Substitutions in an antibody Fv directed at a Thorarchaeota DUF3194 protein

The starting design is an antibody Fv modelled across a helix and the neighbouring strands of a DUF3194 domain-containing protein from Candidatus Thorarchaeota. Every structure and binding outcome here is a computational prediction, not a measurement.

Target sequence: MREMNPILSIGLPELSEEVIEQLTEECEAQVSKFILKKIPEKSIDTLFVSCTLELQDSQLDLDVQLEITQLFDTGHSLEDLLQEATNFGVEWLENQLTEMKNK

Starting design: VH: EVQLQESGPSLVKPSQTLSLTCSVTGVSVDRGYLNWIRKFPGNKFEYMGYINLVGYPYYNPSLKSRISFTRDTSKNQFYLKLNSVTTEDTATYYCAIRRRFIWGAGTTVTVSS VL: DVVMTQSPVSLPVSLGDQASISCRSSQSLLYSNGNNYLHWFLQKPGQSPKLLIYKASRRSSGVPDRFSGSGSGTDFTFKISRVEAEDLGVYFCFQSLQALITFGGGTKLEIK

Co-folded model of the target and the binder:
Amino acid sequence: MREMNPILSIGLPELSEEVIEQLTEECEAQVSKFILKKIPEKSIDTLFVSCTLELQDSQLDLDVQLEITQLFDTGHSLEDLLQEATNFGVEWLENQLTEMKNK
Amino acid sequence: EVQLQESGPSLVKPSQTLSLTCSVTGVSVDRGYLNWIRKFPGNKFEYMGYINLVGYPYYNPSLKSRISFTRDTSKNQFYLKLNSVTTEDTATYYCAIRRRFIWGAGTTVTVSS
Amino acid sequence: DVVMTQSPVSLPVSLGDQASISCRSSQSLLYSNGNNYLHWFLQKPGQSPKLLIYKASRRSSGVPDRFSGSGSGTDFTFKISRVEAEDLGVYFCFQSLQALITFGGGTKLEIK
């Protein structure tokens, strides 16, 4: 199944390059924290989280790339975790944009 | 403006440990993935690995037994330690921010007796 | 490791010519989000690498539109529509699909 990079088009607030960069950096941190709450840190072999934001035709495209591997099995489905983490990142960003718009 | 500057010895003897420092300005070392990359003579690049936002390292498997990364958020510095070097470790070493494609100027290290 | 094979090794051109560089990967670089994590950069002597094309086909900020990239999966092409003197140097592809980045061997663009 293709992980979608949703286009965030509804009611975008005013976004400077500086704000976009700050949102991107915080999104990466939030997704990383989400993953670390779900699996034991000591089990992690690779944890890679990359977020990018691009503005095209008044739509904000969030690109999320994840890679997780474990040193030993903890009973977690890494495929499910990757999808959950991606969804969390999208939801977190949408909430941030909504809060910025309502101010 | 974000800037990265590598520093350390230009000459290291075989079997010694190579220690390099990446000094970062314009952004905190805990924002974004910091990397070490080296370029051998002959235009061959090798990715050495990264340290992630929370300080957890990833190392190239070919180097994993001899390499370590650390960082110091108070000095805003990112460090490379490569043990037991040989002449095959002669290269230009770069630190970089992975997501933004921002590289330092590089520092050339020669391993020779 | 994902092996990146770049050709040609050297590409002599006349100014104003089109240049074309191939990059092939040992496994697909297409991620489940629909993006190919294949990128192109230029390094000139004594300078830091400069990103030109990212995610196969997107131009980096400030890069002229004479530079383009295409391809998907395992086969990728980089093109310069009209080579200018400032375009000379060594071009590299690399993949970032995995935590372990791997690079092509480079293509030296030079005046014939």

Binder residues are marked HC (heavy chain) or LC (light chain); unmarked residues are the target's. Numbering is sequential along each chain.

HC Arg31, Arg99 and Arg100 face the helical Glu21, Glu25 and Glu28, while HC Tyr33 and Tyr50 cover Phe48 and hydrogen-bond to the adjacent backbone. The light chain meets the strands at Thr52, Glu54 and Asp63 through Glu67. Each variant is built on the best design so far, the template, and compared with it.

Combining HC p.Arg99Lys with LC p.Tyr31Ile is expected to improve binding. The arginine paired with Glu21, Glu25 and Glu28; the lysine keeps only Glu28 of these but hydrogen-bonds to Thr24 and the Cys51 backbone, linking helix and strand. LC Ile31 gives up the tyrosine's hold on Gln65 and the Leu66 backbone. Neither substitution can be credited alone, and both enter the template.

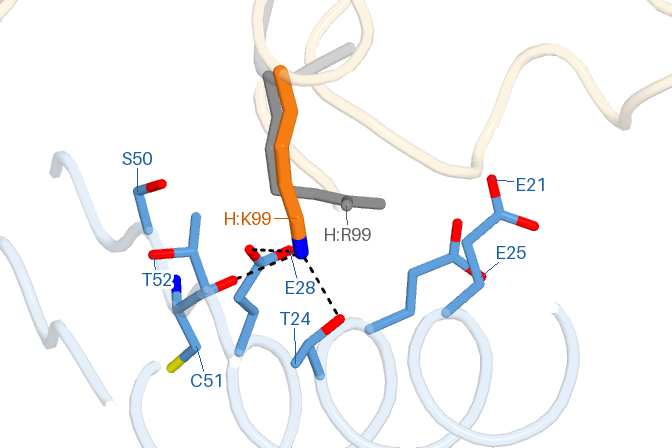
HC p.Arg99Lys near Glu21, Thr24, Glu25, Glu28 and Cys51, with the old side chain gray, the new one orange and target residues blue. The close-ups each come from a single predicted structure, whose polar contacts are dashed; some don't hold up in repeat predictions, and the text doesn't count them.

If the binder is given LC p.Lys55Asn and LC p.Ala99Leu, it is predicted to bind worse. The short, neutral asparagine loses the lysine's hydrogen bond to Thr52 and salt bridge with Asp63. The leucine adds packing against Thr46, but the backbone hydrogen bond to Glu67 goes. Nonpolar contact apparently fails to repay these polar losses.

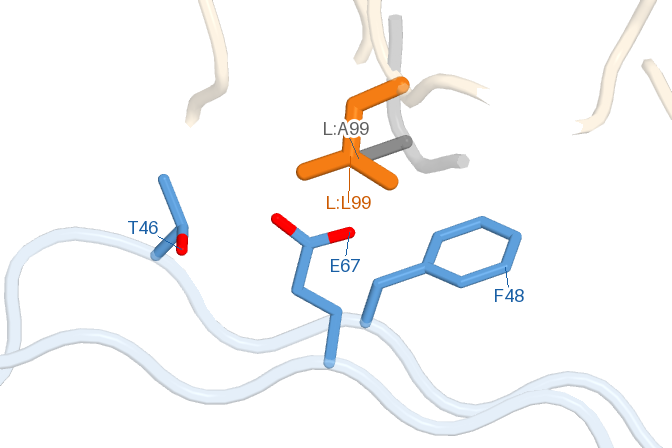
LC p.Ala99Leu beside Thr46, Phe48 and Glu67.

Against the same template, HC p.Tyr56Asn with LC p.Asn35Tyr lowers predicted affinity. HC Tyr56 had no stable partner in this template, and asparagine only grazes Glu41 and Ile44. LC Tyr35 still bonds to Asp61 but now merely leans on Asp63. LC Asn33 and LC Lys55 also lose hydrogen bonds, suggesting that the ring crowds this polar cluster.

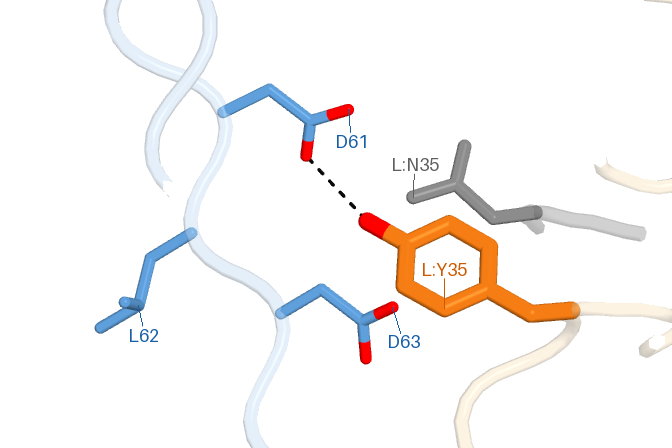
LC p.Asn35Tyr beside Asp61 and Asp63.

When HC p.Val54Ile and HC p.Tyr56Ile are applied, modelled binding strengthens. The valine only brushed Leu36, whereas HC Ile54 rests against Ser32. HC Ile56 replaces the idle tyrosine and meets Leu36 and Glu41. Branched aliphatic side chains seem to fit this end of the helix, and the pair is carried forward.

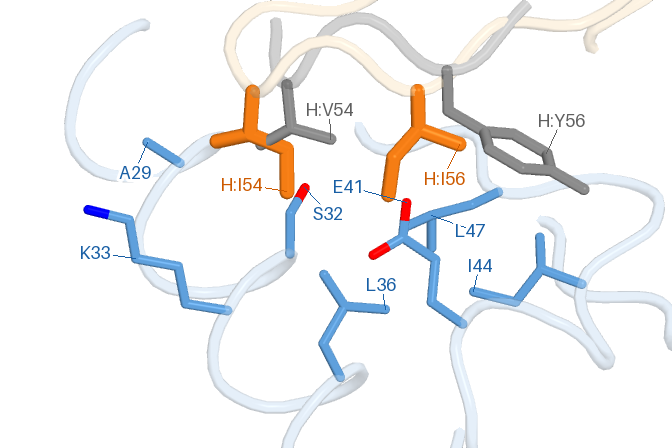
HC p.Val54Ile and HC p.Tyr56Ile near Ser32, Leu36 and Glu41.

HC p.Tyr33Phe together with LC p.Asn33Asp is expected to weaken binding. Phenylalanine still covers Phe48 but lacks the hydroxyl to bond with the Val49 backbone. The aspartate loses the asparagine's bond to Asp63, plausibly through charge repulsion, and LC Asn35 lets go of Asp61 and Asp63 too.

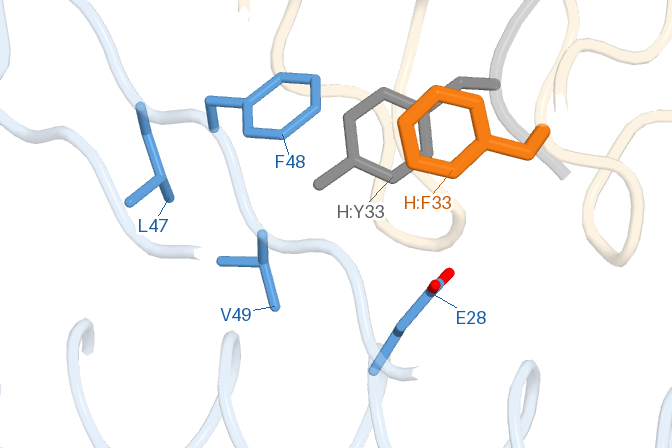
HC p.Tyr33Phe beside Phe48 and Val49.

With HC p.Ile54Arg and LC p.Tyr37Arg, the binder is predicted to hold the target less well. Both arginines find salt bridges, with Glu41 and Asp63 respectively. However, the Ser32 packing disappears, as do the hydrogen bonds from LC Asn33 and LC Asn35 to Asp63. Even on an acidic surface, added positive charge may simply displace useful contacts.

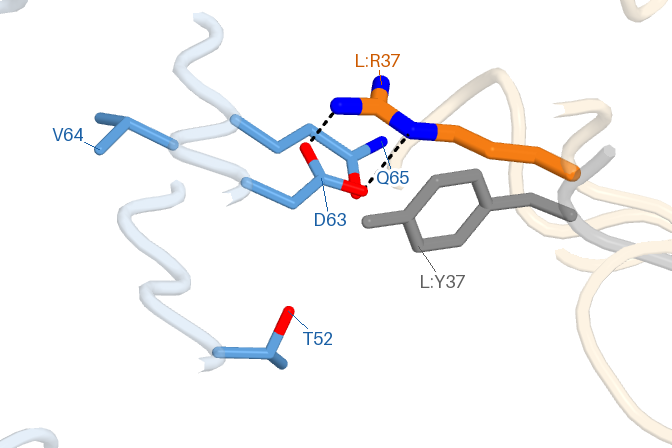
LC p.Tyr37Arg beside Asp63 and Gln65.

Relative to the template, HC p.Leu53Phe with LC p.Leu97Thr reduces computed affinity. The leucine in the heavy chain lay against Glu25 and Glu28; the ring shifts to Glu28 and Ala29, while HC Ile54 leaves Ser32 and HC Ile56 leaves Leu36. LC Thr97 preserves the backbone bond to Gln65, so an unsettled heavy-chain loop is the more visible explanation.

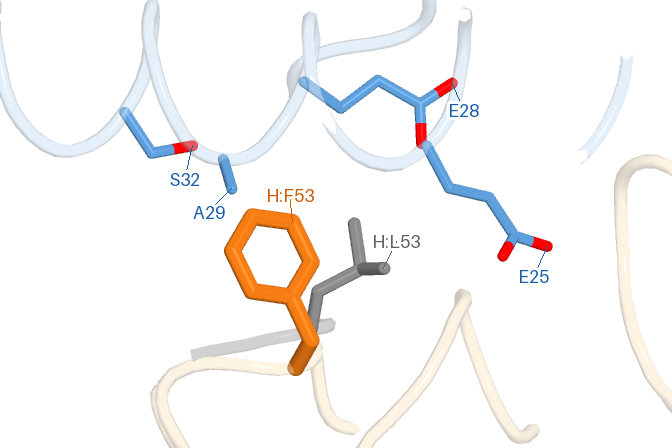
HC p.Leu53Phe beside Glu25, Glu28 and Ala29.

Once LC p.Ile31Tyr and LC p.Leu97Val are introduced, the predicted association tightens. Where isoleucine only skimmed Asp63, the restored tyrosine lies against Gln65 and bonds to the Leu66 backbone, and LC Asn33 regains the Val64 backbone. LC Val97 keeps the main-chain bond to Gln65. The recovered strand contacts probably help, suggesting that the first variant gained despite losing this tyrosine. Both substitutions join the template.

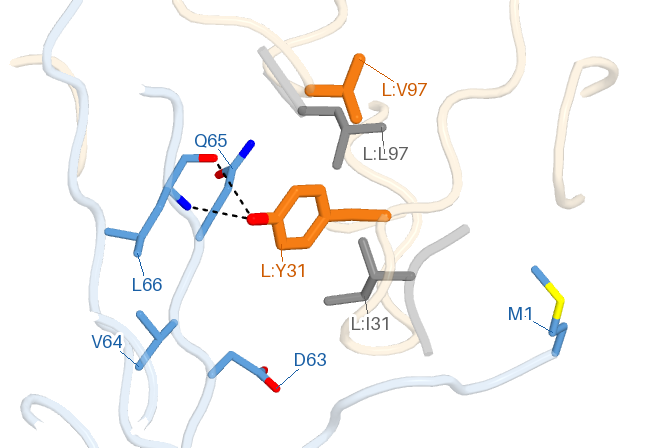
LC p.Ile31Tyr and LC p.Leu97Val near Val64, Gln65 and Leu66.

Pairing HC p.Ile56Val with LC p.Asn33Leu is expected to impair binding. The shorter valine touches Leu47 instead of Leu36 and Glu41. Leucine settles against Met1 and Asp63 but cannot replace the amide's bond to the Val64 backbone, and LC Lys55 loses its salt bridge with Asp63. Either site could be responsible.

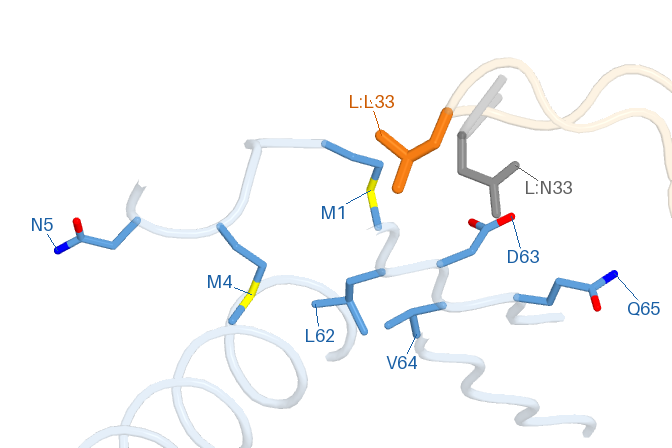
LC p.Asn33Leu near Met1, Asp63 and Val64.

Given HC p.Arg31Glu and LC p.Tyr37Phe, the Fv is predicted to bind more weakly. The glutamate turns a salt bridge with Glu25 into a meeting of like charges, an obvious suspect. LC Phe37 stays against Gln65 and adds Asp63, though nearby bonds from LC Asn33 to Val64 and from LC Val97 to Gln65 are lost.

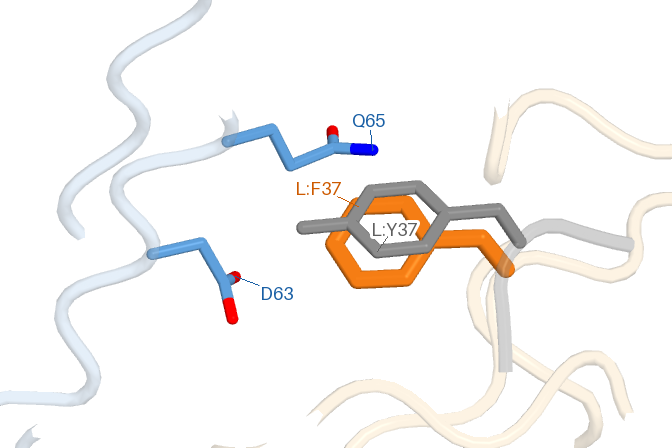
LC p.Tyr37Phe beside Asp63 and Gln65.

Compared with the template, HC p.Tyr33Glu with LC p.Lys55Arg lowers predicted affinity sharply. The glutamate hardly reaches Phe48 and loses the Val49 backbone bond, while bringing negative charge to an acidic target. The arginine pairs with Glu54 as well as Asp63, but gives up the lysine's bond to Thr52.

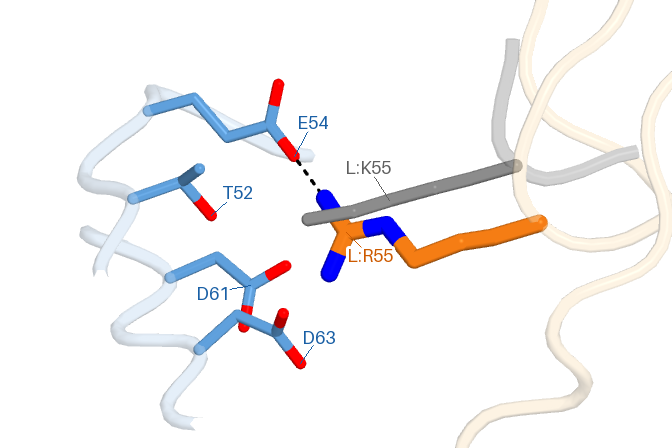
LC p.Lys55Arg near Thr52, Glu54 and Asp63.

When HC p.Ile56Phe and HC p.Lys99Arg are applied, modelled binding stays about the same. The ring trades Leu36 for Ile44 and Leu47 while retaining Glu41. The arginine keeps the lysine's links to Thr24, Glu28 and Cys51 and adds a salt bridge with Glu21. Both may be tolerated, or their effects may cancel; the template is retained.

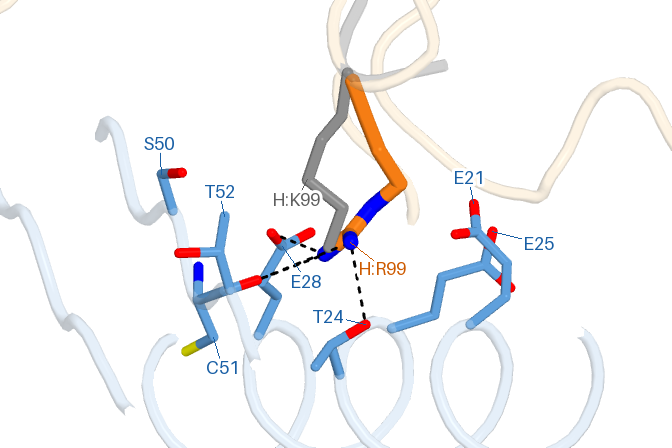
HC p.Lys99Arg near Glu21, Thr24, Glu28 and Cys51.

HC p.Tyr50Thr alongside LC p.Ala99Gly is expected to weaken binding greatly. Threonine makes no lasting contact where the tyrosine covered Phe48 and bonded to the Leu47 backbone. Glycine keeps the main-chain bond to Glu67 but lacks the methyl that touched Phe48. Stripping that ring's partners from both chains plausibly explains the drop.

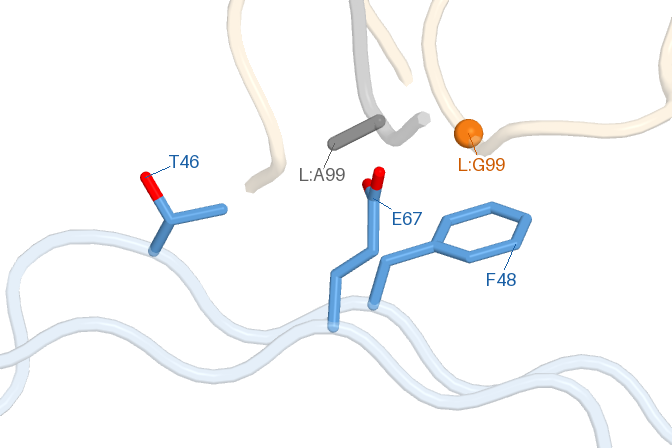
LC p.Ala99Gly beside Phe48 and Glu67.

If the binder receives LC p.Lys55Arg and LC p.Ala99Trp, it is predicted to bind far worse. The arginine again exchanges Thr52 for Glu54. Tryptophan retains Phe48 and the Glu67 bond and adds Thr46, yet HC Ile56 comes away from Leu36 and Glu41. Its bulk may shift the Fv, although the contacts do not fully explain so large a loss.

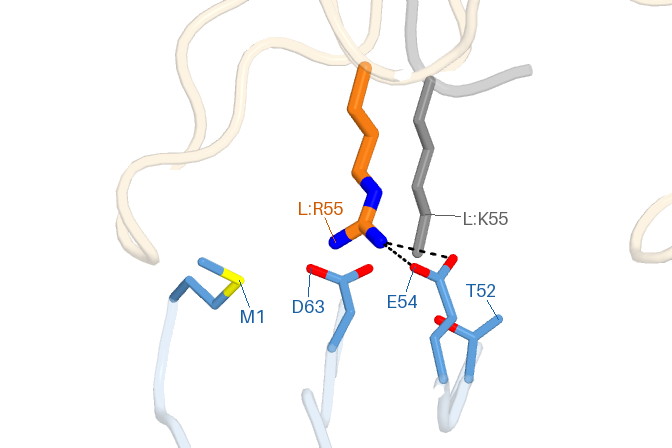
LC p.Lys55Arg near Thr52, Glu54 and Asp63.

Against the template, LC p.Arg58Gly with LC p.Ala99Gly cuts computed affinity steeply. The first removes the salt bridge with Glu54, and the second again removes packing against Phe48. HC Tyr50 also loses its Leu47 bond and the heavy chain sheds helix contacts, so the disturbance appears to spread across the interface.

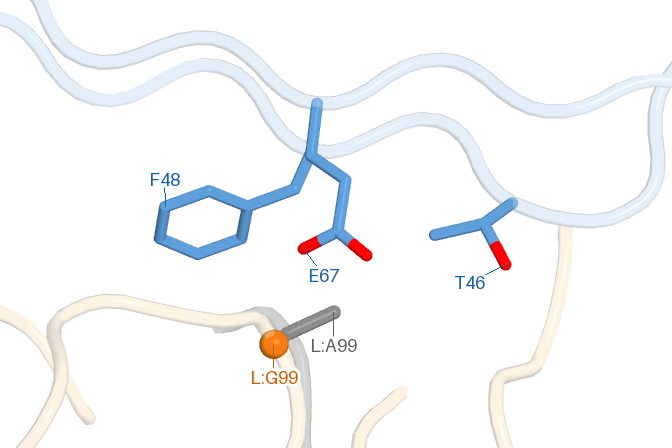
LC p.Ala99Gly beside Phe48 and Glu67.

With HC p.Arg98Met and LC p.Lys55Gln in place, the predicted interaction weakens substantially. Methionine does not maintain the arginine's packing against Phe48. Glutamine offers Asp63 a neutral hydrogen bond instead of a salt bridge, and misses Thr52. Heavy-chain contacts with Glu25, Ser32 and Leu36 also lapse, perhaps because both replaced residues help seat the Fv.

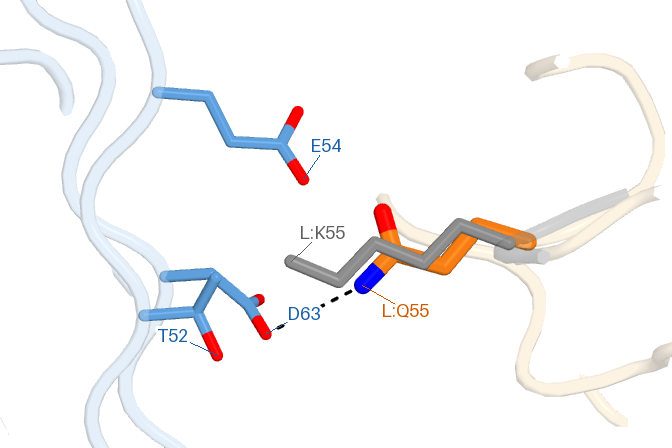
LC p.Lys55Gln near Thr52, Glu54 and Asp63.

The best design overall is the eighth variant, carrying HC p.Val54Ile, HC p.Tyr56Ile, HC p.Arg99Lys and LC p.Leu97Val, with LC Tyr31 restored. It is predicted to bind far better than the starting design, and its interface is modelled with confidence.

Final design: VH: EVQLQESGPSLVKPSQTLSLTCSVTGVSVDRGYLNWIRKFPGNKFEYMGYINLIGIPYYNPSLKSRISFTRDTSKNQFYLKLNSVTTEDTATYYCAIRKRFIWGAGTTVTVSS VL: DVVMTQSPVSLPVSLGDQASISCRSSQSLLYSNGNNYLHWFLQKPGQSPKLLIYKASRRSSGVPDRFSGSGSGTDFTFKISRVEAEDLGVYFCFQSVQALITFGGGTKLEIK

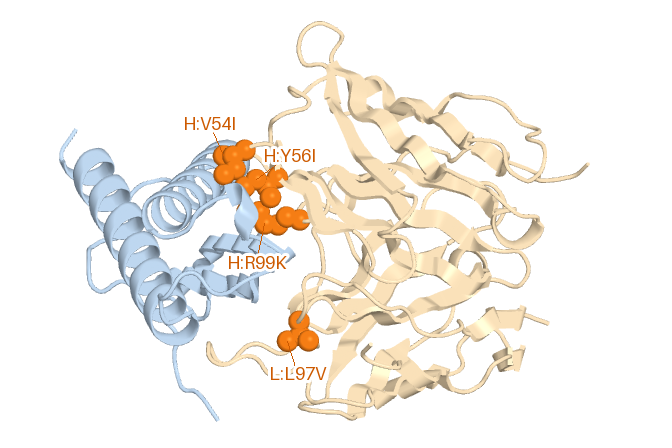
The final complex, with the target pale blue, the binder pale orange and side chains that differ from the start as orange spheres.

Because substitutions came in pairs, preferences at individual positions remain inferences. The predictions favor a binder that surrounds Phe48 with HC Tyr33, HC Tyr50, HC Arg98 and a small LC Ala99, with the tyrosine hydroxyls bonding to the strand backbone. Along the helix, they favor positive side chains at HC 31, 99 and 100 facing the glutamates, with lysine or possibly arginine at HC 99, and leucine or isoleucine at HC 53, 54 and 56, though the last may accept phenylalanine. On the strands, they favor LC Tyr31 against Gln65, compact amides at LC 33 and 35 near Val64 and Asp63, LC Lys55 spanning Thr52 and Asp63, and LC Arg58 opposite Glu54.

The changes to avoid, by these predictions, are acidic side chains facing the target, loss of the groups around Phe48, glycine or bulky residues at LC 99, replacement of LC Lys55, and extra salt bridges bought at the cost of existing packing and hydrogen bonds.